The binder covered a largely helical surface on a competence protein from Jeotgalibacillus, where hydrophobic side chains lay among glutamines and histidines, and a nearby loop added a pair of glutamates. Nothing described here was made or tested, so the structures and binding effects are all computed predictions.

Target sequence: MKENCIDYKINTSTMAIRCARHLEFQTHIIETNKSCYSMQPPLKLLEYACKMGGSTYKGRQESVRFKFGIHSKIPILVNQNEETIMFPTHSPTHINNTWISLEHFHKAYDHEDRAKSTVEFINGERITVMCSLKTILKQHQRVSALMLQELHFPRKHMVMRVL

Starting minibinder, 85 residues: VSEEDRRAFRKFLDEIARGGMTVDELDRFLKENGLSFNNLALLFREAVLSYGEDPDNPLNRYSEETAEEIIIRGTLAILRYRKRQ

Modelled complex:
């Protein structure tokens, strides 16, 4: 039975987000142990997650564009605590776009259709995505660099002295 | 970043190529090799960003498939270690 998540919040169990291709729902969410569906489009879910994390999706997108010179298929740090990092396979509004979690991503494989590939998550679950293996690996390299960039700032201070 | 740090980094890539590292294994690796986490992360970022461009990239020692596996496994190992800190 499919679960309806009217106010789905991206979280540490979120592995993938894509268009539902469904009469009733806009978004299919794949979690570690279940599938969920939402009435909100995929981009709206990311927008809400970014706002809950203290900034706009557009602001995060612009930051990544500036830091890395990436102008399309821009990866997003969805959570301020950097617990959820998502990378897209296509432009954010493309019907074939799949948002994939960096933390759950294990492997990608060729598909018999060269326009597709198979993504395997750490829990062993597999999904078909509508882009080539080369594209998936490129997007993974981009999001990895983004995450590694955020680690170059090693010290926490001054926050402990407020109040 | 010292030449000794770069040697330790190449050992890290070899270990990751064999199957990845747990947080405890990475902690031990850093201590045994005198490599700071920040320098590991810096070296790994450099390797990832220049892969396919720089003929001196340490990932060039591996097949394309293995280098891609190292990038995936190494990213996860570093991310998990950071979260533990």
């Amino acid at each position: 039975m499919k679960e309806n998540c009217i106010d789905y919040k991206i979280n540490t169990s979120t592995m993938a987000i894509r268009c539902a291709r469904h009469l009733e729902f806009q978004t299919h969410i794949i979690e570690t142990n279940k599938s969920c569906y939402s009435m909100q489009p995929p981009l709206k879910l990311l927008e809400y997650a970014c706002k809950m994390g203290g900034s706009t999706y557009k602001g995060r997108q612009e930051s990544v564009r500036f830091k890395f010179g990436i102008h399309s298929k821009i990866p997003i740090l969805v959570n301020q605590n950097e617990e959820t990092i998502m990378f897209p396979t296509h432009s954010p509004t493309h019907i074939n776009n799949t948002w994939i979690s960096l933390e759950h991503f294990h492997k990608a494989y060729d598909h018999e259709d060269r326009a597709k590939s198979t993504v395997e998550f750490i829990n062993g679950e597999r999904i078909t995505v509508m882009c080539s293996l080369k594209t998936i690996l490129k997007q993974h390299q981009r999001v990895s660099a983004l995450m590694l960039q955020e680690l170059h700032f090693p010290r926490k201070h001054m926050v402990m002295r407020v109040l | 970043v010292s030449e000794e740090d770069r040697r330790a980094f190449r050992k890290f890539l070899d270990e990751i190529a064999r199957g990845g590292m747990t947080v405890d294994e990475l902690d031990r690796f850093l201590k045994e090799n005198g490599l700071s986490f920040n320098n590991l992360a810096l070296l790994f970022r450099e390797a990832v960003l220049s892969y396919g461009e720089d003929p001196d990239n340490p990932l060039n020692r591996y097949s394309e498939e293995t280098a891609e596996e190292i990038i995936i496994r190494g990213t996860l190992a570093i991310l998990r270690y950071r979260k533990r800190q």

Two binder helices formed the starting interface. Helix 3 lay against target Q141, A145, L148 and Q149, while helix 4 ran from target F105 and H140, past E103 and M147, to L151 and E83. Each variant was compared with its parent, the best design up to that point.

## Variant 1: L79N

Given L79N in helix 4, the binder was predicted to bind the target better. Leucine had rested against target E103 and M147, and asparagine kept only M147. Nearby, binder R82 and K83 gained hydrogen bonds to the backbone of target E82 and E83, respectively, so the benefit may have been indirect. This variant became the parent.

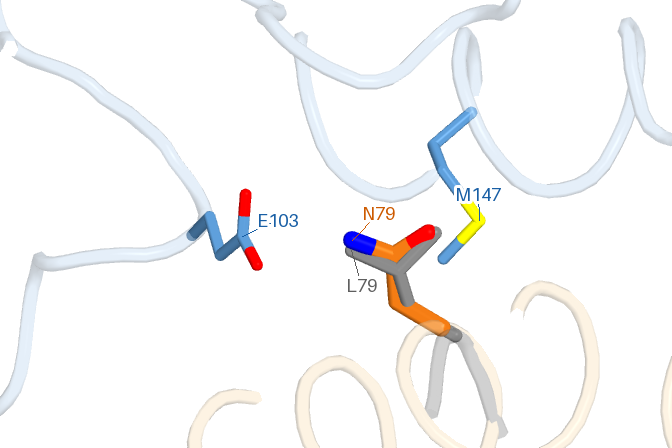
L79N, with the old side chain in gray, the new one in orange, and target E103 and M147 in blue. These views use one predicted model apiece and draw its polar contacts as dashes; some don't hold up in repeat predictions, and the text doesn't count them.

## Variant 2: I72L

For predicted binding, I72L in helix 4 was highly detrimental. Isoleucine had sat against target F105 and H140, whereas the leucine variant could not be placed reliably on the target. The two residues are equal in size, which suggests that the position of the branch mattered here. The parent kept I72.

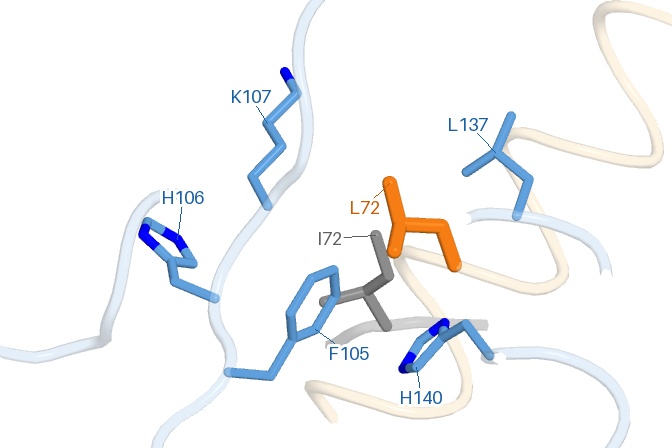
I72L beside target F105, H106, L137 and H140.

## Variant 3: R82N

With R82N in helix 4, the modelled interaction was about as strong as before. Asparagine still touched target L151 but gave up arginine's salt bridge to target E82 and its hydrogen bond to that residue's backbone. Binder K83 also lost its hydrogen bond to target E83, while binder R45 gained one to target H152. The charge at position 82 appeared dispensable, but the replacement was not carried forward.

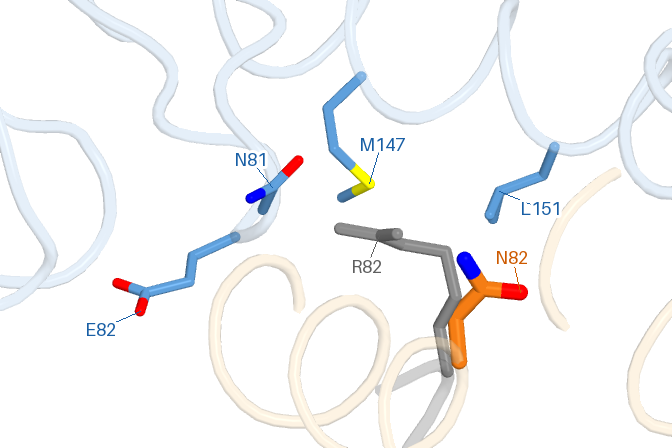
R82N beside target N81, E82, M147 and L151.

## Variant 4: R82G

The binder with R82G fell far short of the parent in the predictions. No dependable binding arrangement emerged. Glycine removed the side chain that had reached target E82 and L151, and its flexibility tends to destabilize helices, so either effect could have contributed. R82 stayed.

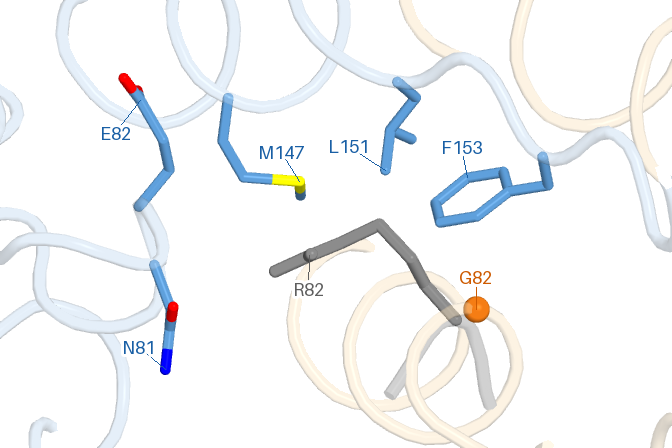
R82G with target E82, M147, L151 and F153.

## Variant 5: V48Y

If V48Y were made in helix 3, binding would be expected to suffer severely. Valine had fitted against target Q141, but with tyrosine the binder's position was uncertain. The much larger ring probably could not fit so close to the target helix. The replacement was dropped.

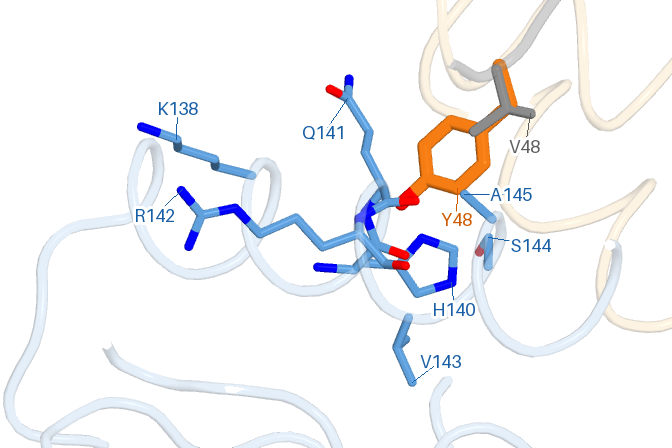
V48Y laid onto the parent's pose, with target H140, Q141, S144 and A145.

## Variant 6: K83R

The K83R variant was a worse predicted binder than the parent. At the end of helix 4, lysine had formed a salt bridge with target E103 and a hydrogen bond to the backbone of target E83. Arginine only grazed these residues and target E82. Binder R82 also lost its hydrogen bond to target E82, and binder L49 left target F68. Positive charge alone seemed insufficient, perhaps because arginine's broad tip fitted poorly, and K83 was retained.

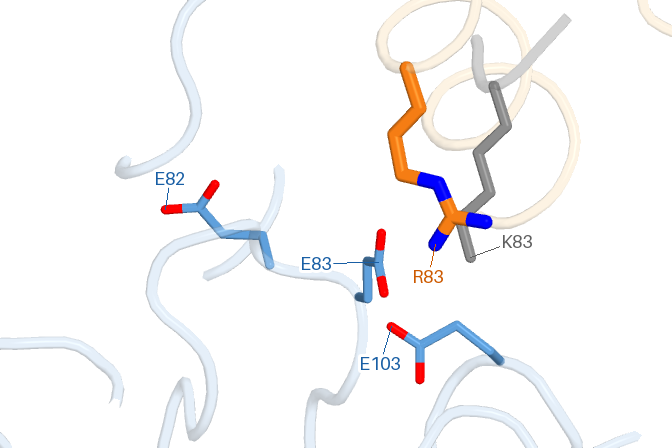
K83R near target E82, E83 and E103.

## Variant 7: Y51T

Given Y51T, in the loop after helix 3, the binder was expected to bind far worse. Tyrosine had only brushed target Q141, yet the threonine variant yielded no trustworthy model of the complex. So light a contact did not explain the loss, although the ring may have supported the binder's own loop. The parent was unchanged.

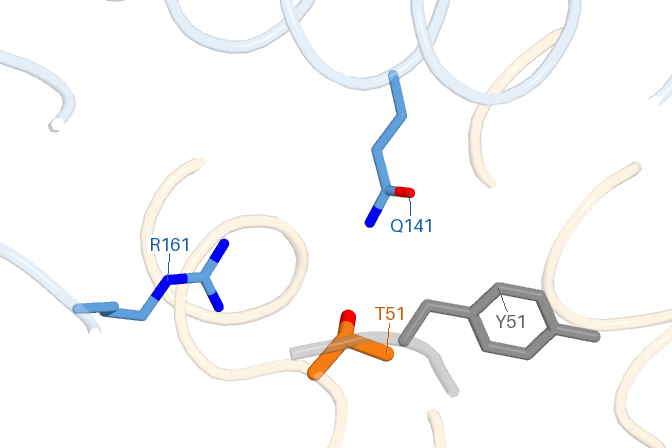
Y51T with target Q141 and R161.

## Variant 8: A41V and N79L

For computed binding, A41V together with N79L was beneficial. In helix 3, alanine had scarcely reached target L148, and the larger valine settled against it. In helix 4, the restored leucine touched target M147, as asparagine had. Binder L42 gained contact with target H152 and binder V48 with target L148, while binder R82 lost its hydrogen bond to target E82. Fuller hydrophobic cover of target L148 was a plausible cause, though neither replacement was isolated. Both were carried forward.

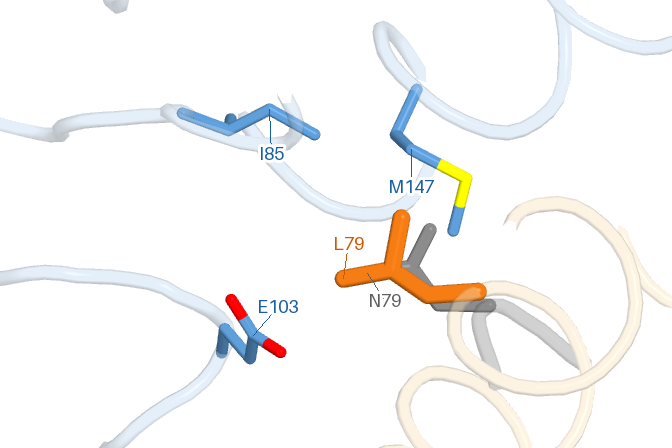
N79L beside target I85, E103 and M147.

## Variant 9: I72Y and L76G

Due to I72Y and L76G in helix 4, the predicted interaction was badly undermined. Tyrosine met target H106 instead of F105 and H140, and glycine held no stable contact where leucine had covered target E103 and I122. The binder shifted: its L79 reached target L151, but its V48 lost a backbone hydrogen bond to target Q141 and contact with target L148, and its T75 left target L102. Added bulk, lost packing or both may have displaced it. Neither replacement was kept.

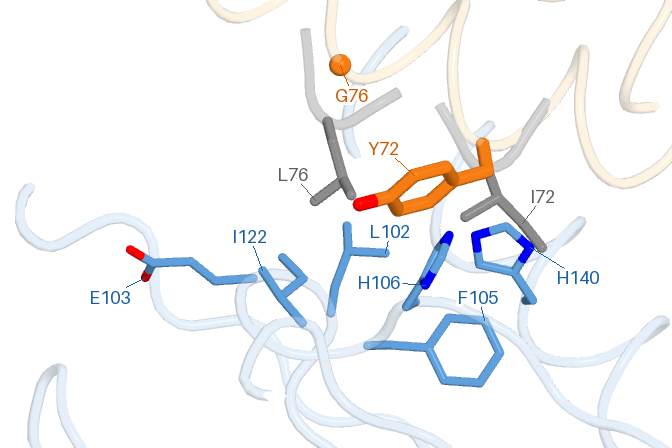
I72Y and L76G with target E103, F105, H106, I122 and H140.

## Variant 10: R82H

The binder with R82H was predicted to outbind the parent. Arginine in this parent simply leaned on target L151, and histidine did the same, so the contacts did not account for the gain. A compact, mostly neutral ring may have suited that leucine better than a long, charged chain. H82 passed into the parent.

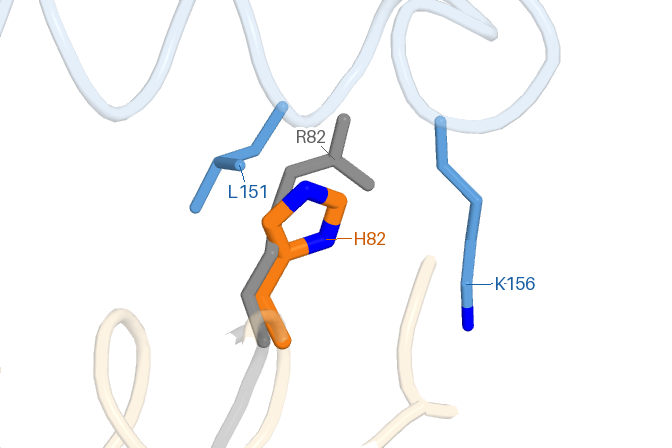
R82H near target L151 and K156.

## Variant 11: L76Y

If L76Y were made in helix 4, binding would be greatly compromised, according to the prediction. Tyrosine kept leucine's contact with target I122 but lost target E103, and a contact gained between binder K83 and target E83 did not compensate. The site seemed to suit a branched aliphatic side chain better than a long, flat ring. L76 remained.

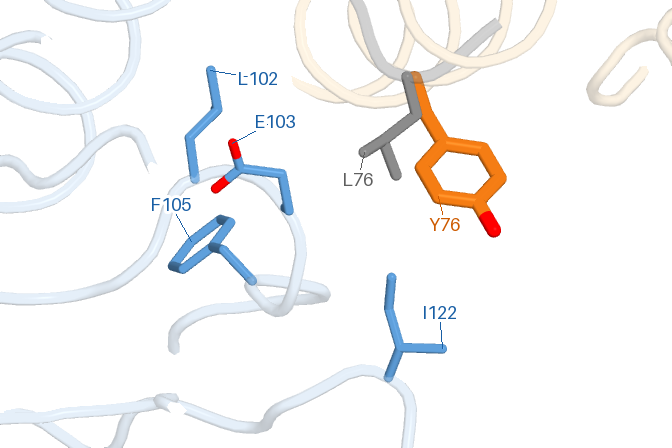
L76Y beside target L102, E103, F105 and I122.

## Variant 12: R45M and E68R

The variant with R45M and E68R was a better modelled binder than the parent. In helix 3, methionine lay against target L148 and Q149 as arginine had, without the hydrogen bond to Q149. In helix 4, glutamate had hardly touched target L137, whereas the new arginine hydrogen-bonded to target Q141. Either a more hydrophobic partner for target L148 or the new polar link could have helped. Both replacements were kept.

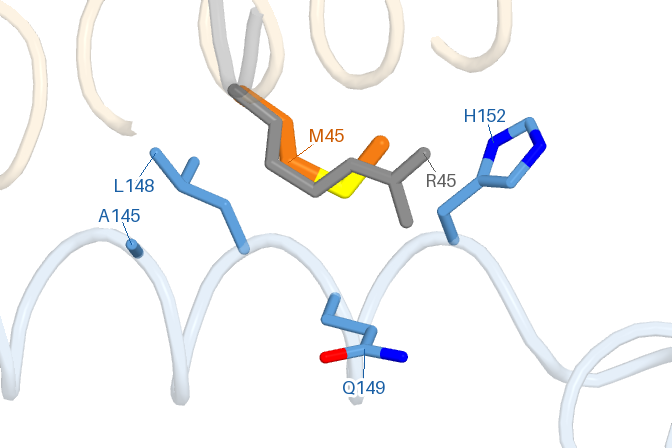
R45M with target A145, L148, Q149 and H152.

## Variant 13: Y51T

Given Y51T, this newer parent was expected to bind worse. Binder Y51 had made a backbone hydrogen bond to target Q141, which threonine only skimmed. Binder V48 also lost target A145 and L148, and binder L49 lost target F68. A small, beta-branched residue may have reshaped the loop and loosened the adjoining end of helix 3. Tyrosine was retained.

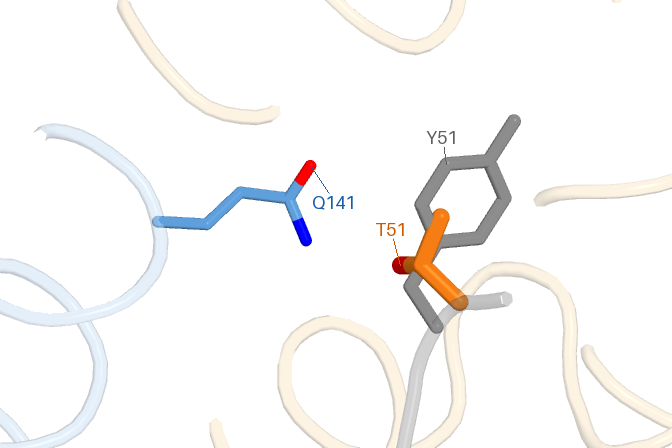
Y51T next to target Q141.

## Variant 14: F44Y and M45S

For predicted binding, the helix 3 pair F44Y and M45S was detrimental. Both positions still touched target L148, and serine exchanged methionine's packing against target Q149 for a hydrogen bond. Binder V48 no longer rested against target Q141. Hydroxyl groups may have been unwelcome beside a leucine, or serine may have been too small, but the two effects could not be separated. The pair was set aside.

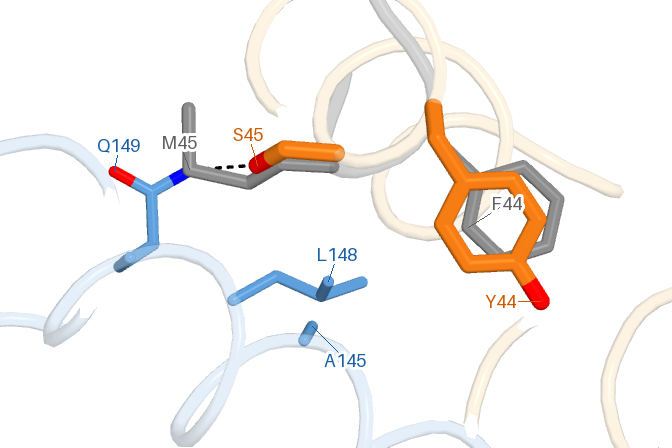
F44Y and M45S with target A145, L148 and Q149.

## Variant 15: I71Q

Due to I71Q in helix 4, the computed interaction was weakened. Isoleucine had lightly touched target H140 and S144, and glutamine was similarly marginal at target H140 and Q141. The clearer change was at binder V48, which lost its packing against target Q141, A145 and L148. Hydrophobic I71 may have helped hold the two binder helices in position, and it stayed in the parent.

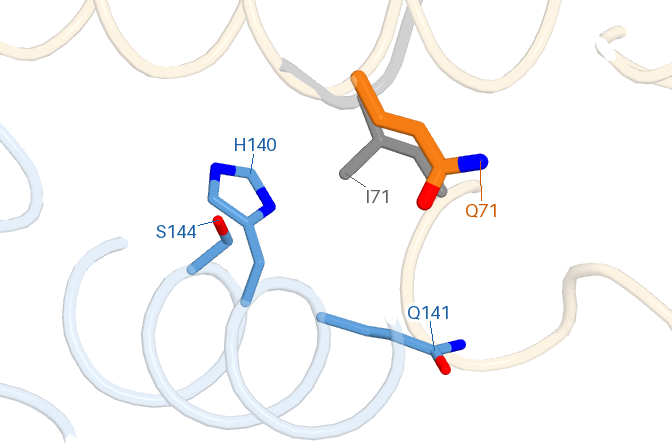
I71Q near target H140, Q141 and S144.

## Variant 16: Y51F

The binder with Y51F roughly matched the parent in predicted binding. Phenylalanine preserved the loop's backbone hydrogen bond to target Q141 and also lay against that residue. Together with the threonine results, this suggested that the aromatic ring mattered more than its hydroxyl. The parent kept Y51.

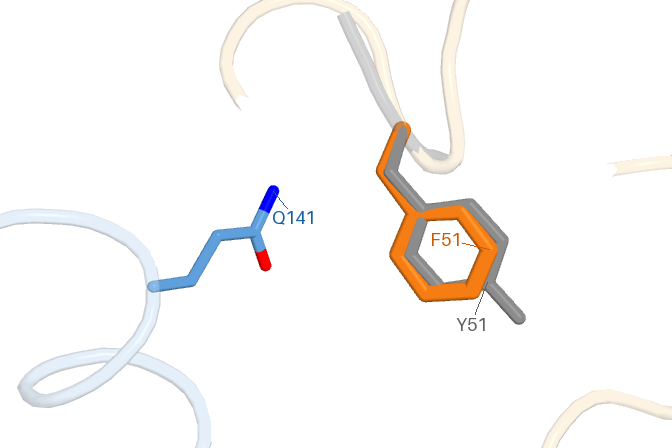
Y51F next to target Q141.

## The final design and what the target favors

The best design was variant 12, which carried A41V, R45M, E68R and R82H relative to the start, with position 79 back at leucine. It was predicted to bind far better than the starting design, and its interface was modelled with confidence.

Final sequence: VSEEDRRAFRKFLDEIARGGMTVDELDRFLKENGLSFNNLVLLFMEAVLSYGEDPDNPLNRYSEETAREIIIRGTLAILRYHKRQ

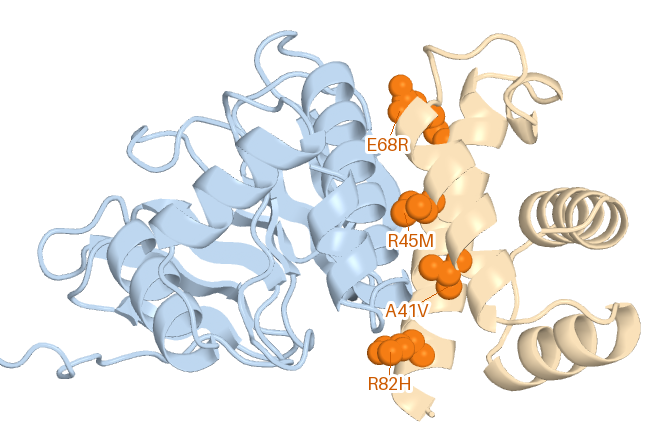
The final complex, with the target in pale blue, the binder in pale orange, and side chains that differ from the start as orange spheres.

On binder helix 3, the predictions favored hydrophobic cover of target L148 by V41, F44, M45 and a compact V48, joined by I78 from helix 4. Binder L42 and L49 extended this surface to target H152, A145 and F68. Target Q141 formed hydrogen bonds with binder R68 and backbone hydrogen bonds with binder V48 and Y51. The evidence for V41, M45 and R68 came only from paired replacements.

On binder helix 4, the predictions favored isoleucine at 72 against target F105 and H140, leucine at 76 against target E103 and I122, histidine at 82 against target L151, and lysine at 83 for its salt bridge to target E103. Binder T75, hydrogen-bonded to target S144, was never varied, and position 79 reached target M147 with either leucine or asparagine. Despite their modest target contacts, binder position 51 favored an aromatic ring and position 71 favored isoleucine over glutamine.

The binder replacements to avoid, by these predictions, were tyrosine at 48 or 76, glycine at 82, threonine at 51, and the pairs I72Y with L76G and F44Y with M45S. Even the conservative I72L and K83R were disfavored, suggesting that this surface selects for side-chain shape as well as chemical class.